# Mutating a nanobody against a Podarcis C-type lectin domain-containing protein

The target is a C-type lectin domain-containing protein from Podarcis: MGPGASFHLPLLSFLVISFLQATSAGSSCPTGWMFFEKSCYGLFNQVPLKFTEAEKQCQSSGGNGHLASIMNGQEMSVVAAYVKDLYKAGKPVWIGLHSYDLPKSKAWKWTDSSVVSYHNWAPGQPSQASGDELCVELMAGDYLTWKAAPCTGKHPFLCRAPLEKKG

The starting nanobody, numbered sequentially rather than by an antibody scheme, is: QVKLQQSGGGLVQPGGSLRLSCAASESVPRILLMGWYRQAPGNQRELVATIFSDGDTKYADSVKGRFTISRDNAKNTVYLQMNNLEPGDTAVYYCNLIDLRETGRVYDYWGQGTQVTVSS

A model of the two together, with the target as the first chain:
């Protein structure tokens, strides 16, 4: 990758763009995203967003993206290391877990509809709040432990999309 | 191709100590993290300790204060010093290295495992 040949020829520019997109779409993540175990992860840390806005941004990034689900301890460690590598001394980061009310309880759901089978709550979490929907952030510092927070807070956020195969 | 060479396990009495080593077979330009996992018979593999590229560490609650992870960055080697061992620490220990390439792709390498047995 390195030629400056992409300059201002309308038909050639379109062909080059289409050709590059076609060659990269089969087996690669968007530029700047991390690939791990059939998934692409992207940290968006320039413009903090409320949870629902962050989820929309992840969906608009292509590839069936959502705020990231985390299914096991290895994935948690890799995600934490990725965020920490990119976002030193940063703020808490949204992931895709959020609460909803049942008649006599509160339940948790990933925005990508993955089964909720793993958690890594910080001590004392999730806090017991009634009424309002709660959303889950990776705590600043090591980005390993989870805290429930009001969904209206504006945070950087982590997107995850499955690697799309074409065949 | 990166290979992880483990050494240092064995049989030890309760209260004893062991040091595990795990060396990468070649230089890895950008190690995102290294870590140790363990698996006892009939159990799932569990995280024991992680060391990040900046030297920060994280430990499972069950080993805090007894185990210490450290790294020699020049040798791409990670160590696990295990002190005050208990029978519940008996397991096969695996080292793990996560390599982040410039393409954004992560490669996940595992050592072959080292048996640690704590019994009187």
């Amino acid at each position: 990758m390195g030629p400056g040949a992409s300059f201002h020829l309308p038909l050639l520019s379109f062909l080059v763009i289409s050709f590059l997109q076609a060659t990269s779409a089969g087996s690669s993540c968007p530029t700047g995203w991390m690939f791990f175990e059939k998934s692409c992860y992207g940290l968006f840390n320039q413009v903090p967003l409320k949870f629902t806005e962050a989820e929309k941004q992840c969906q608009s990034s292509g590839g069936n993206g959502h705020l990231a689900s985390i299914m096991n301890g290895q994935e948690m460690s890799v995600v934490a290391a990725y965020v920490k590598d990119l976002y030193k001394a940063g703020k808490p980061v949204w992931i895709g877990l959020h609460s909803y009310d049942l008649p006599k309880s509160k339940a948790w759901k990933w925005t990508d509809s993955s089964v909720v089978s793993y958690h890594n709550w910080a001590p004392g979490q999730p806090s017991q709040a009634s009424g309002d929907e709660l959303c889950v952030e990776l705590m600043a510092g090591d980005y390993l432990t989870w805290k429930a927070a009001p969904c209206t807070g504006k945070h950087p956020f982590l997107c995850r999309a499955p690697l799309e195969k074409k065949g | 191709q990166v290979k992880l060479q483990q050494s240092g396990g064995g049989l030890v009495q309760p209260g004893g100590s062991l040091r595990l080593s795990c060396a990468a077979s070649e230089s890895v330009p950008r190690i995102l993290l290294m870590g140790w996992y363990r698996q006892a018979p009939g159990n799932q593999r569990e995280l024991v300790a992680t060391i990040f590229s900046d030297g920060d560490t994280k430990y499972a609650d069950s080993v805090k204060g007894r185990f210490t992870i450290s790294r020699d960055n020049a040798k791409n080697t990670v160590y696990l010093q295990m002190n005050n061992l208990e029978p519940g620490d008996t397991a096969v220990y695996y080292c793990n290295l996560i390599d982040l390439r410039e393409t954004g792709r992560v490669y996940d390498y595992w050592g072959q495992g080292t048996q640690v047995t704590v019994s009187s």

All structures and binding effects here come from computation, not from measurement.

## L32D/L33Y/F52W/L100G

The mutant L32D/L33Y/F52W/L100G is computed to be unfavorable, and the starting design remains the incumbent. Originally, L32 and L33 in CDR1 and F52 in CDR2 gather around the target's helical A81, while L100 in CDR3 grazes its M34 and D85. The mutant has no reliable pose. Placing aspartate near the target's D85 may contribute.

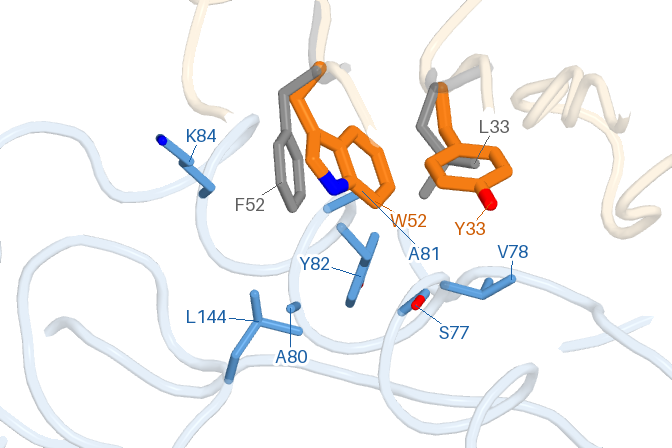
F52W and L33Y overlaid on the earlier pose near target S77, A81 and K84, with old side chains gray, new ones orange and target residues blue. These views use one predicted model apiece and draw its polar contacts as dashes; the discussion ignores those that don't recur across predictions.

## G104M/Y107E

In CDR3, G104M/Y107E is computed to be favorable and becomes the incumbent. Position 104 keeps its backbone hydrogen bond to the target's strand residue F35, and position 107 has no stable contact before or after. Binder L33 shifts from target A81 to V78, and binder F52 from K84 to S77. Methionine may stiffen the loop, but the contacts do not clearly explain the gain.

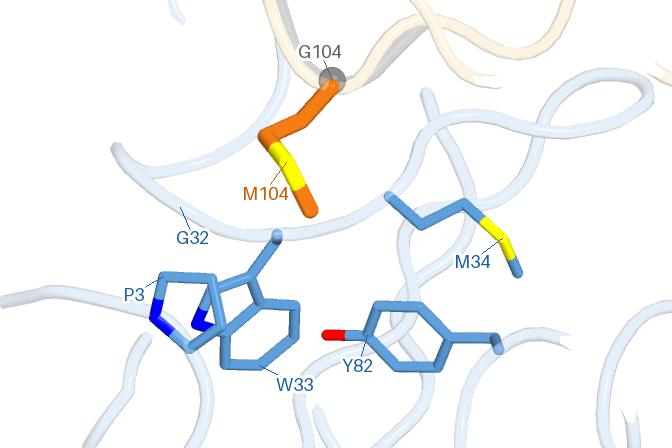
G104M beside target G32, W33, M34 and Y82.

## L32I/D56A/I98T

Computation finds L32I/D56A/I98T unfavorable. Isoleucine at 32 still meets the target's A81 but leaves D85, alanine at 56 gives up a salt bridge to its K84, and threonine at 98 only brushes its V78. Binder F52 regains K84, which apparently does not offset these losses.

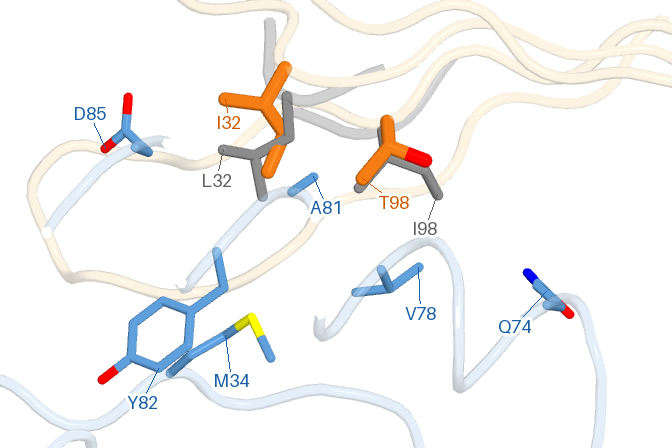
L32I and I98T near target V78, A81 and D85.

## L33T/F52G/D54N

The mutant L33T/F52G/D54N is computed to be strongly unfavorable, with no dependable pose. In the incumbent, L33 covers the target's S77 and V78, F52 lies across its S77, A80, A81 and L144, and D54 pairs with its K84. Removing both nonpolar bulk and a complementary charge probably leaves little to hold the helix.

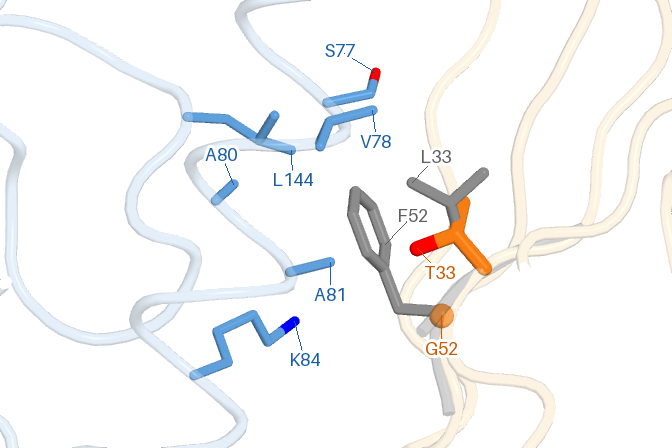
F52G and L33T overlaid on the earlier pose near target S77, V78, A81 and L144.

## R30Y/F52L/D54F/D56N

For R30Y/F52L/D54F/D56N, the computed effect is very unfavorable, and the binder cannot be placed with confidence. The mutations remove the charges that pair R30 with the target's D85, and D54 and D56 with its K84, while shrinking the side chain at 52. Neutral replacements, even large aromatic ones, cannot form those salt bridges.

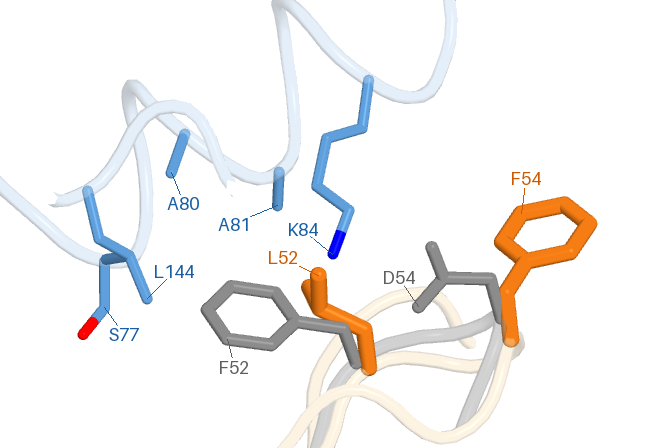
F52L and D54F overlaid on the earlier pose near target A81, K84 and L144.

## L32A/D56N

L32A/D56N is computed to be markedly unfavorable and yields no trustworthy pose. Alanine offers less surface than the leucine resting on the target's A81 and D85, and asparagine lacks the charge that paired with its K84. Either loss could matter, and this mutant cannot separate them.

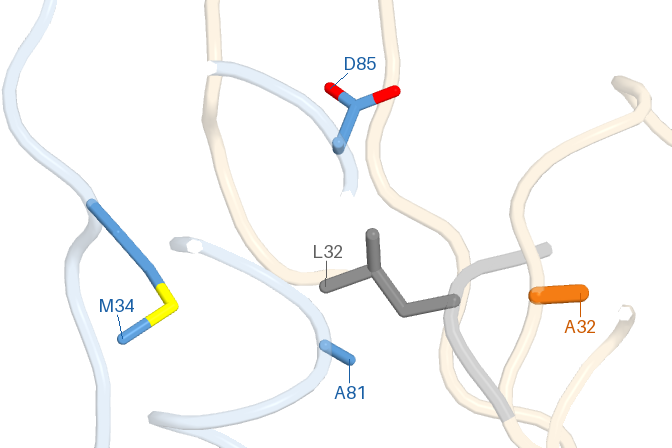
L32A near target M34, A81 and D85.

## L32F/F52M/M104N

A strongly unfavorable result is computed for L32F/F52M/M104N, whose placement is uncertain. Phenylalanine may crowd the target's A81, and flexible methionine may cover the helix less well than the flat ring at 52. The hydrogen bond from binder position 104 to target F35 uses the backbone, so asparagine could in principle keep it.

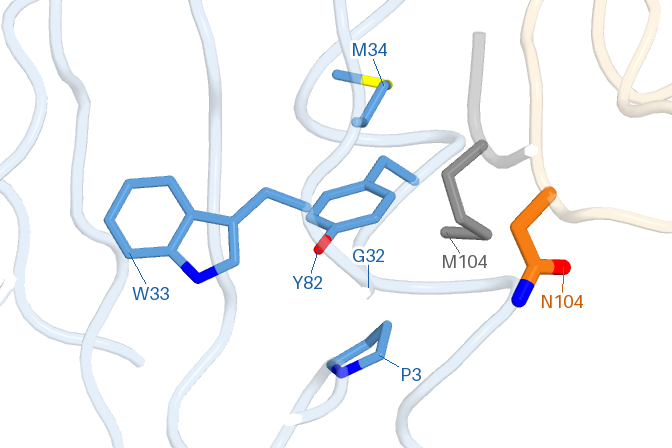
M104N overlaid on the earlier pose near target G32, W33, M34 and Y82.

## L32F/L33W/D54S/N96L

The mutant L32F/L33W/D54S/N96L is computed to be highly unfavorable, with no convincing pose. Large rings replace the leucines facing the target's S77, V78 and A81, possibly overfilling the space. Serine at 54 cannot form a salt bridge with the target's K84, while the original N96 only skims its Q74.

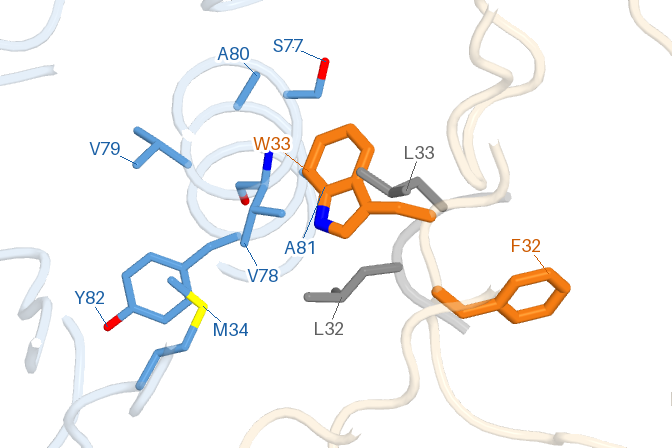
L33W and L32F overlaid on the earlier pose near target S77, V78 and A81.

## L33F/D56I/D99S/D108E

L33F/D56I/D99S/D108E is computed to be favorable, and all its mutations carry forward. F33 keeps the leucine's contacts with target S77 and V78. I56 trades the salt bridge to target K84 for packing against D142, so that bridge appears dispensable. The longer E108 hydrogen-bonds to target Q74, though it remains near the like-charged E37. Position 99 still has no lasting contact.

Meanwhile, binder F52, I98 and V106 lose packing with target A80, V78 and F35, respectively. No single mutation can claim the net gain.

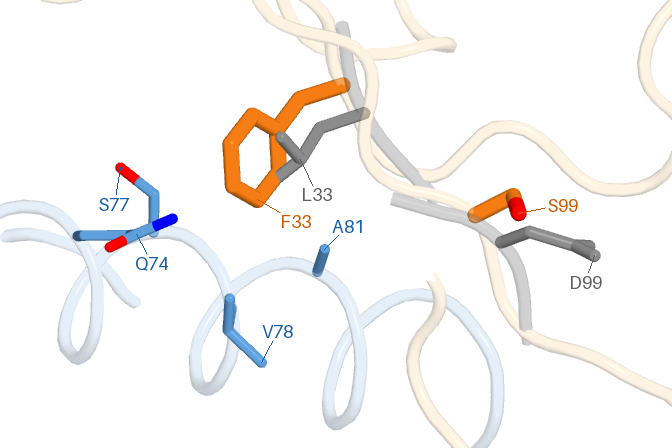
L33F and D99S with target Q74, S77, V78 and A81.

## F52V/L100V

Against this new incumbent, F52V/L100V is computed to be very unfavorable, and no reliable pose emerges. F52 spans the target's S77, A81 and L144, and L100 rests on its M34. Valine is also hydrophobic, but it may be too short to reach these partners.

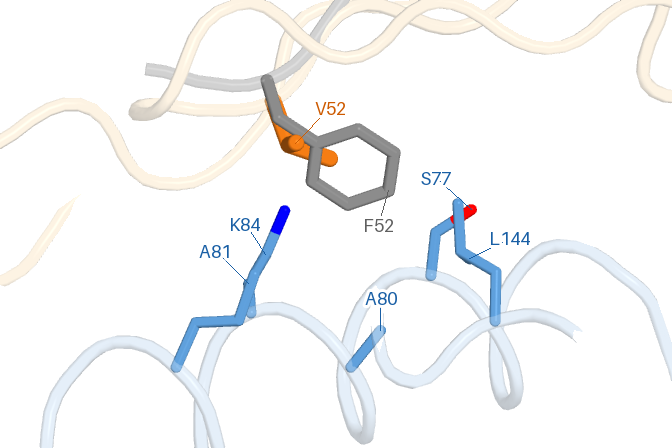
F52V overlaid on the earlier pose near target S77, A81 and L144.

## F33Y/T50I/F52W/D54G

The computed outcome of F33Y/T50I/F52W/D54G is sharply unfavorable, with the binding position unresolved. Both rings facing the target helix become larger and more polar, and glycine removes the partner for target K84. T50 only grazes target S77, so crowding by the rings or the lost charge seems a likelier cause.

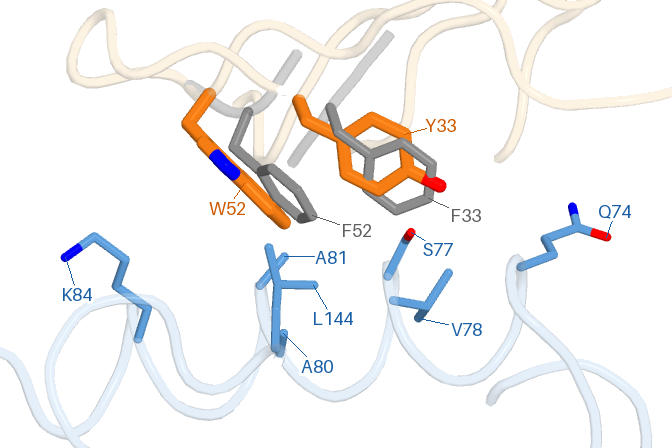
F52W and F33Y near target S77, V78, A81 and K84.

## I98V

On its own, I98V is computed to be favorable and gives the next incumbent. Either side chain makes only glancing contact with the target's Q74 and V78. The changes appear in other binder residues: F33 now packs against Q74, and framework Y37 hydrogen-bonds to it. Trimming a methyl group may let these neighbors settle closer.

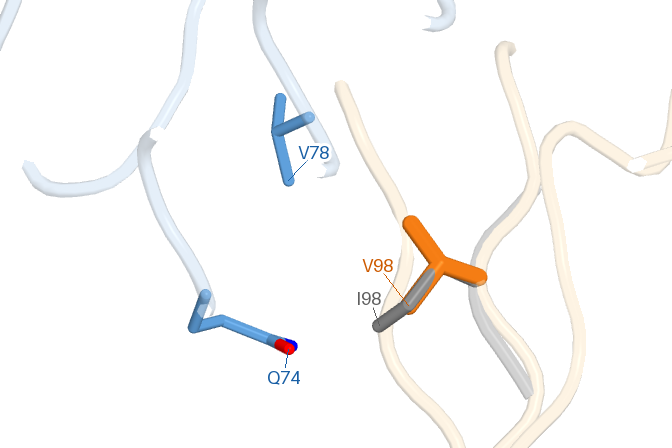
I98V beside target Q74 and V78.

## T50E/K58R/R101D

The mutant T50E/K58R/R101D is computed to be favorable and takes over as incumbent. Marginal CDR2 contacts become definite: E50 hydrogen-bonds to the target's S77, while R58 hydrogen-bonds to the backbone of its G73 and lies against L144. Longer polar side chains plausibly supply the reach. Position 101 has no stable contact either way.

Binder F33 exchanges target Q74 for A81, F52 recovers target K84, and M104 leaves target G32.

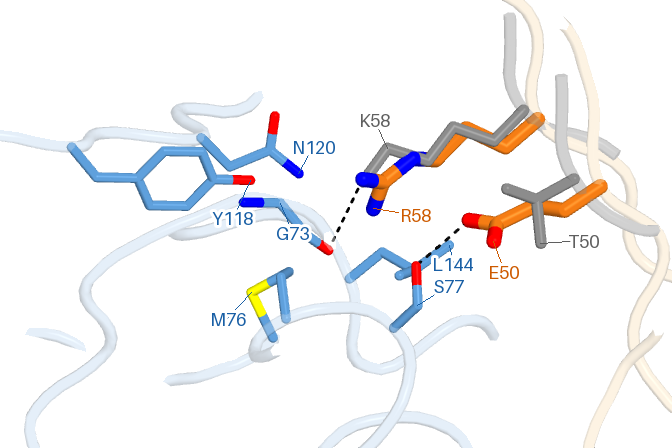
K58R and T50E near target G73, S77 and L144.

## R30L/F52W/V98I/R105K

R30L/F52W/V98I/R105K is computed to be strongly unfavorable. Leucine at 30 loses the salt bridge to the target's D85. Tryptophan at 52 gains target A80 but leaves S77 and K84. I98 still grazes target V78, and K105 preserves packing on F35. Binder D54, I56 and E108 also lose contacts with target K84, D142 and Q74, respectively, suggesting a broader shift in fit.

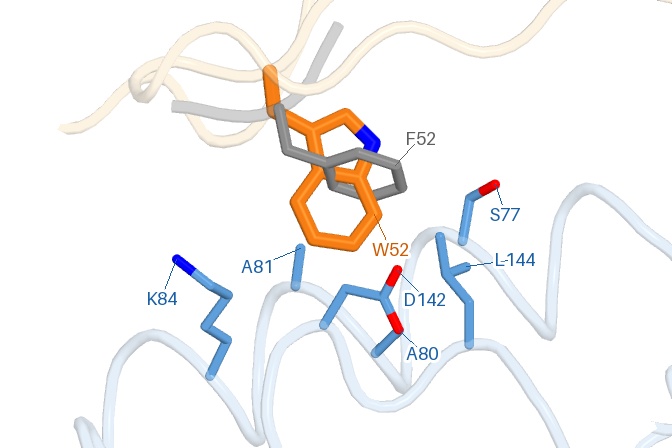
F52W near target A80, A81, K84 and L144.

## F52I/D54G/R58Y

Within CDR2, F52I/D54G/R58Y is computed to be highly unfavorable and has no credible pose. It removes the ring over the target helix, the charge paired with target K84, and the arginine bonded to target G73. Together these changes probably undo much of the loop's grip.

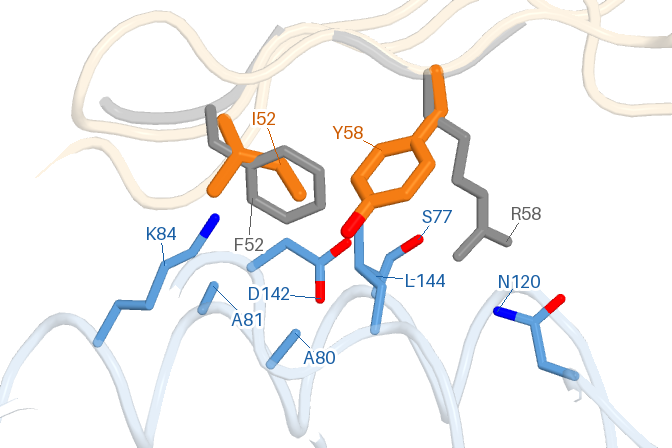
R58Y and F52I overlaid on the earlier pose near target S77, A81, K84 and L144.

## F33Q/R58F/E108Y

Computation rates F33Q/R58F/E108Y very unfavorable, leaving the pose in doubt. Glutamine puts a polar group where F33 covers the target's S77, V78 and A81. Phenylalanine cannot donate arginine's hydrogen bond to target G73. Tyrosine at 108 removes a like charge near target E37, but also replaces the hydrogen-bond partner of Q74.

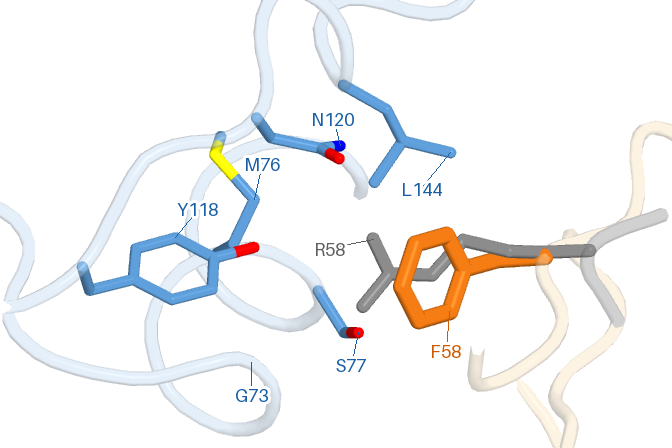
R58F near target G73, S77 and L144.

## R30M/F33Y/F52Y/V106E

For R30M/F33Y/F52Y/V106E, a large unfavorable effect is computed, without a dependable pose. Methionine drops the charge paired with the target's D85, and both helix-facing rings gain hydroxyls. V106 sits against the target's M34 and F36 while its backbone bonds to F35. Burying glutamate on that nonpolar patch would probably be costly.

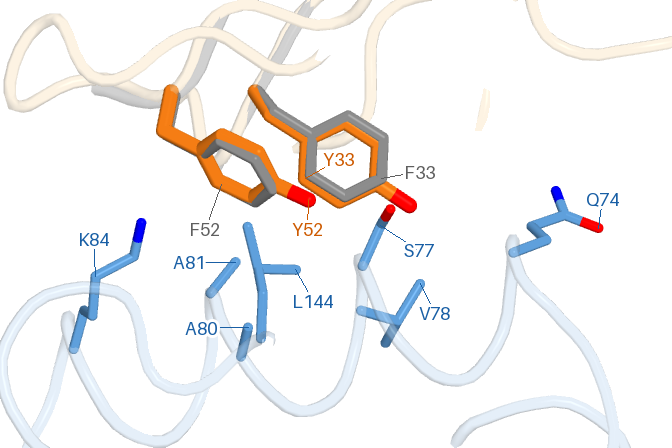
F52Y and F33Y overlaid on the earlier pose near target S77, V78, A81 and L144.

## R30L/F52Y

R30L/F52Y is computed to be strongly unfavorable. Tyrosine keeps the phenylalanine's packing on the target's S77, A81, K84 and L144 and adds a hydrogen bond to S77. Leucine at 30 loses the salt bridge to target D85 and finds no steady partner. That loss is the more visible explanation, although a cost from burying the hydroxyl cannot be excluded.

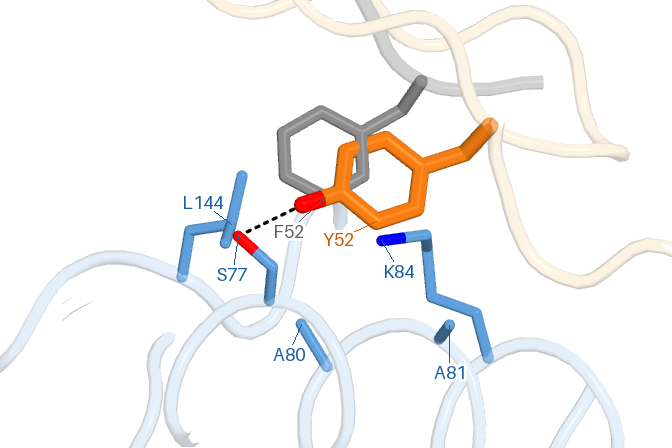
F52Y near target S77, A81, K84 and L144.

## What the predictions favor

The best design carries L33F/T50E/D56I/K58R/I98V/D99S/R101D/G104M/Y107E/D108E. It has a confidently modelled interface and is computed to be far more favorable than the start.

Its sequence is: QVKLQQSGGGLVQPGGSLRLSCAASESVPRILFMGWYRQAPGNQRELVAEIFSDGITRYADSVKGRFTISRDNAKNTVYLQMNNLEPGDTAVYYCNLVSLDETMRVEEYWGQGTQVTVSS

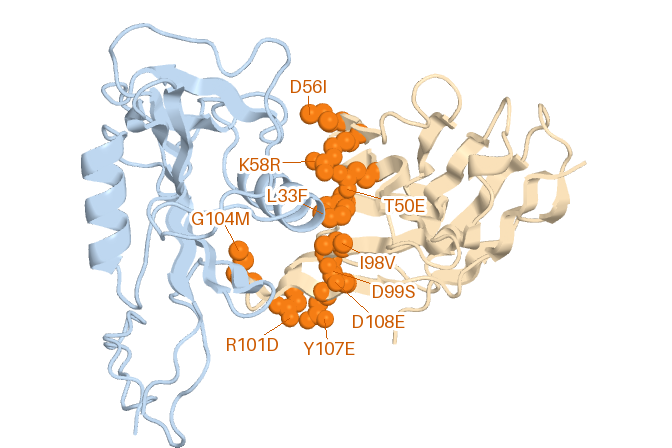
The final complex, with the target pale blue, the binder pale orange and side chains that differ from the start as orange spheres.

The predictions favor nonpolar cover for the target helix around S77, V78 and A81, supplied by the binder's L32, F33 and F52. Complementary charges flank this patch: binder R30 pairs with target D85, and binder D54 with target K84. Long polar side chains at binder positions 50, 58 and 108 suit hydrogen bonds to target S77, G73 and Q74, while isoleucine is accepted at 56.

Along the target's M34–F36 strand, the modelled interface uses backbone hydrogen bonds from binder M104 and V106, with packing from L100, R105 and V106. At binder position 98, valine is preferred to isoleucine, the only preference tested in isolation.

The predictions argue against neutralizing the binder's R30 or D54, replacing its L32 or F52, or putting a polar group or tryptophan at 33. Every such mutant is computed to be unfavorable, although each also carries other mutations that may share the responsibility.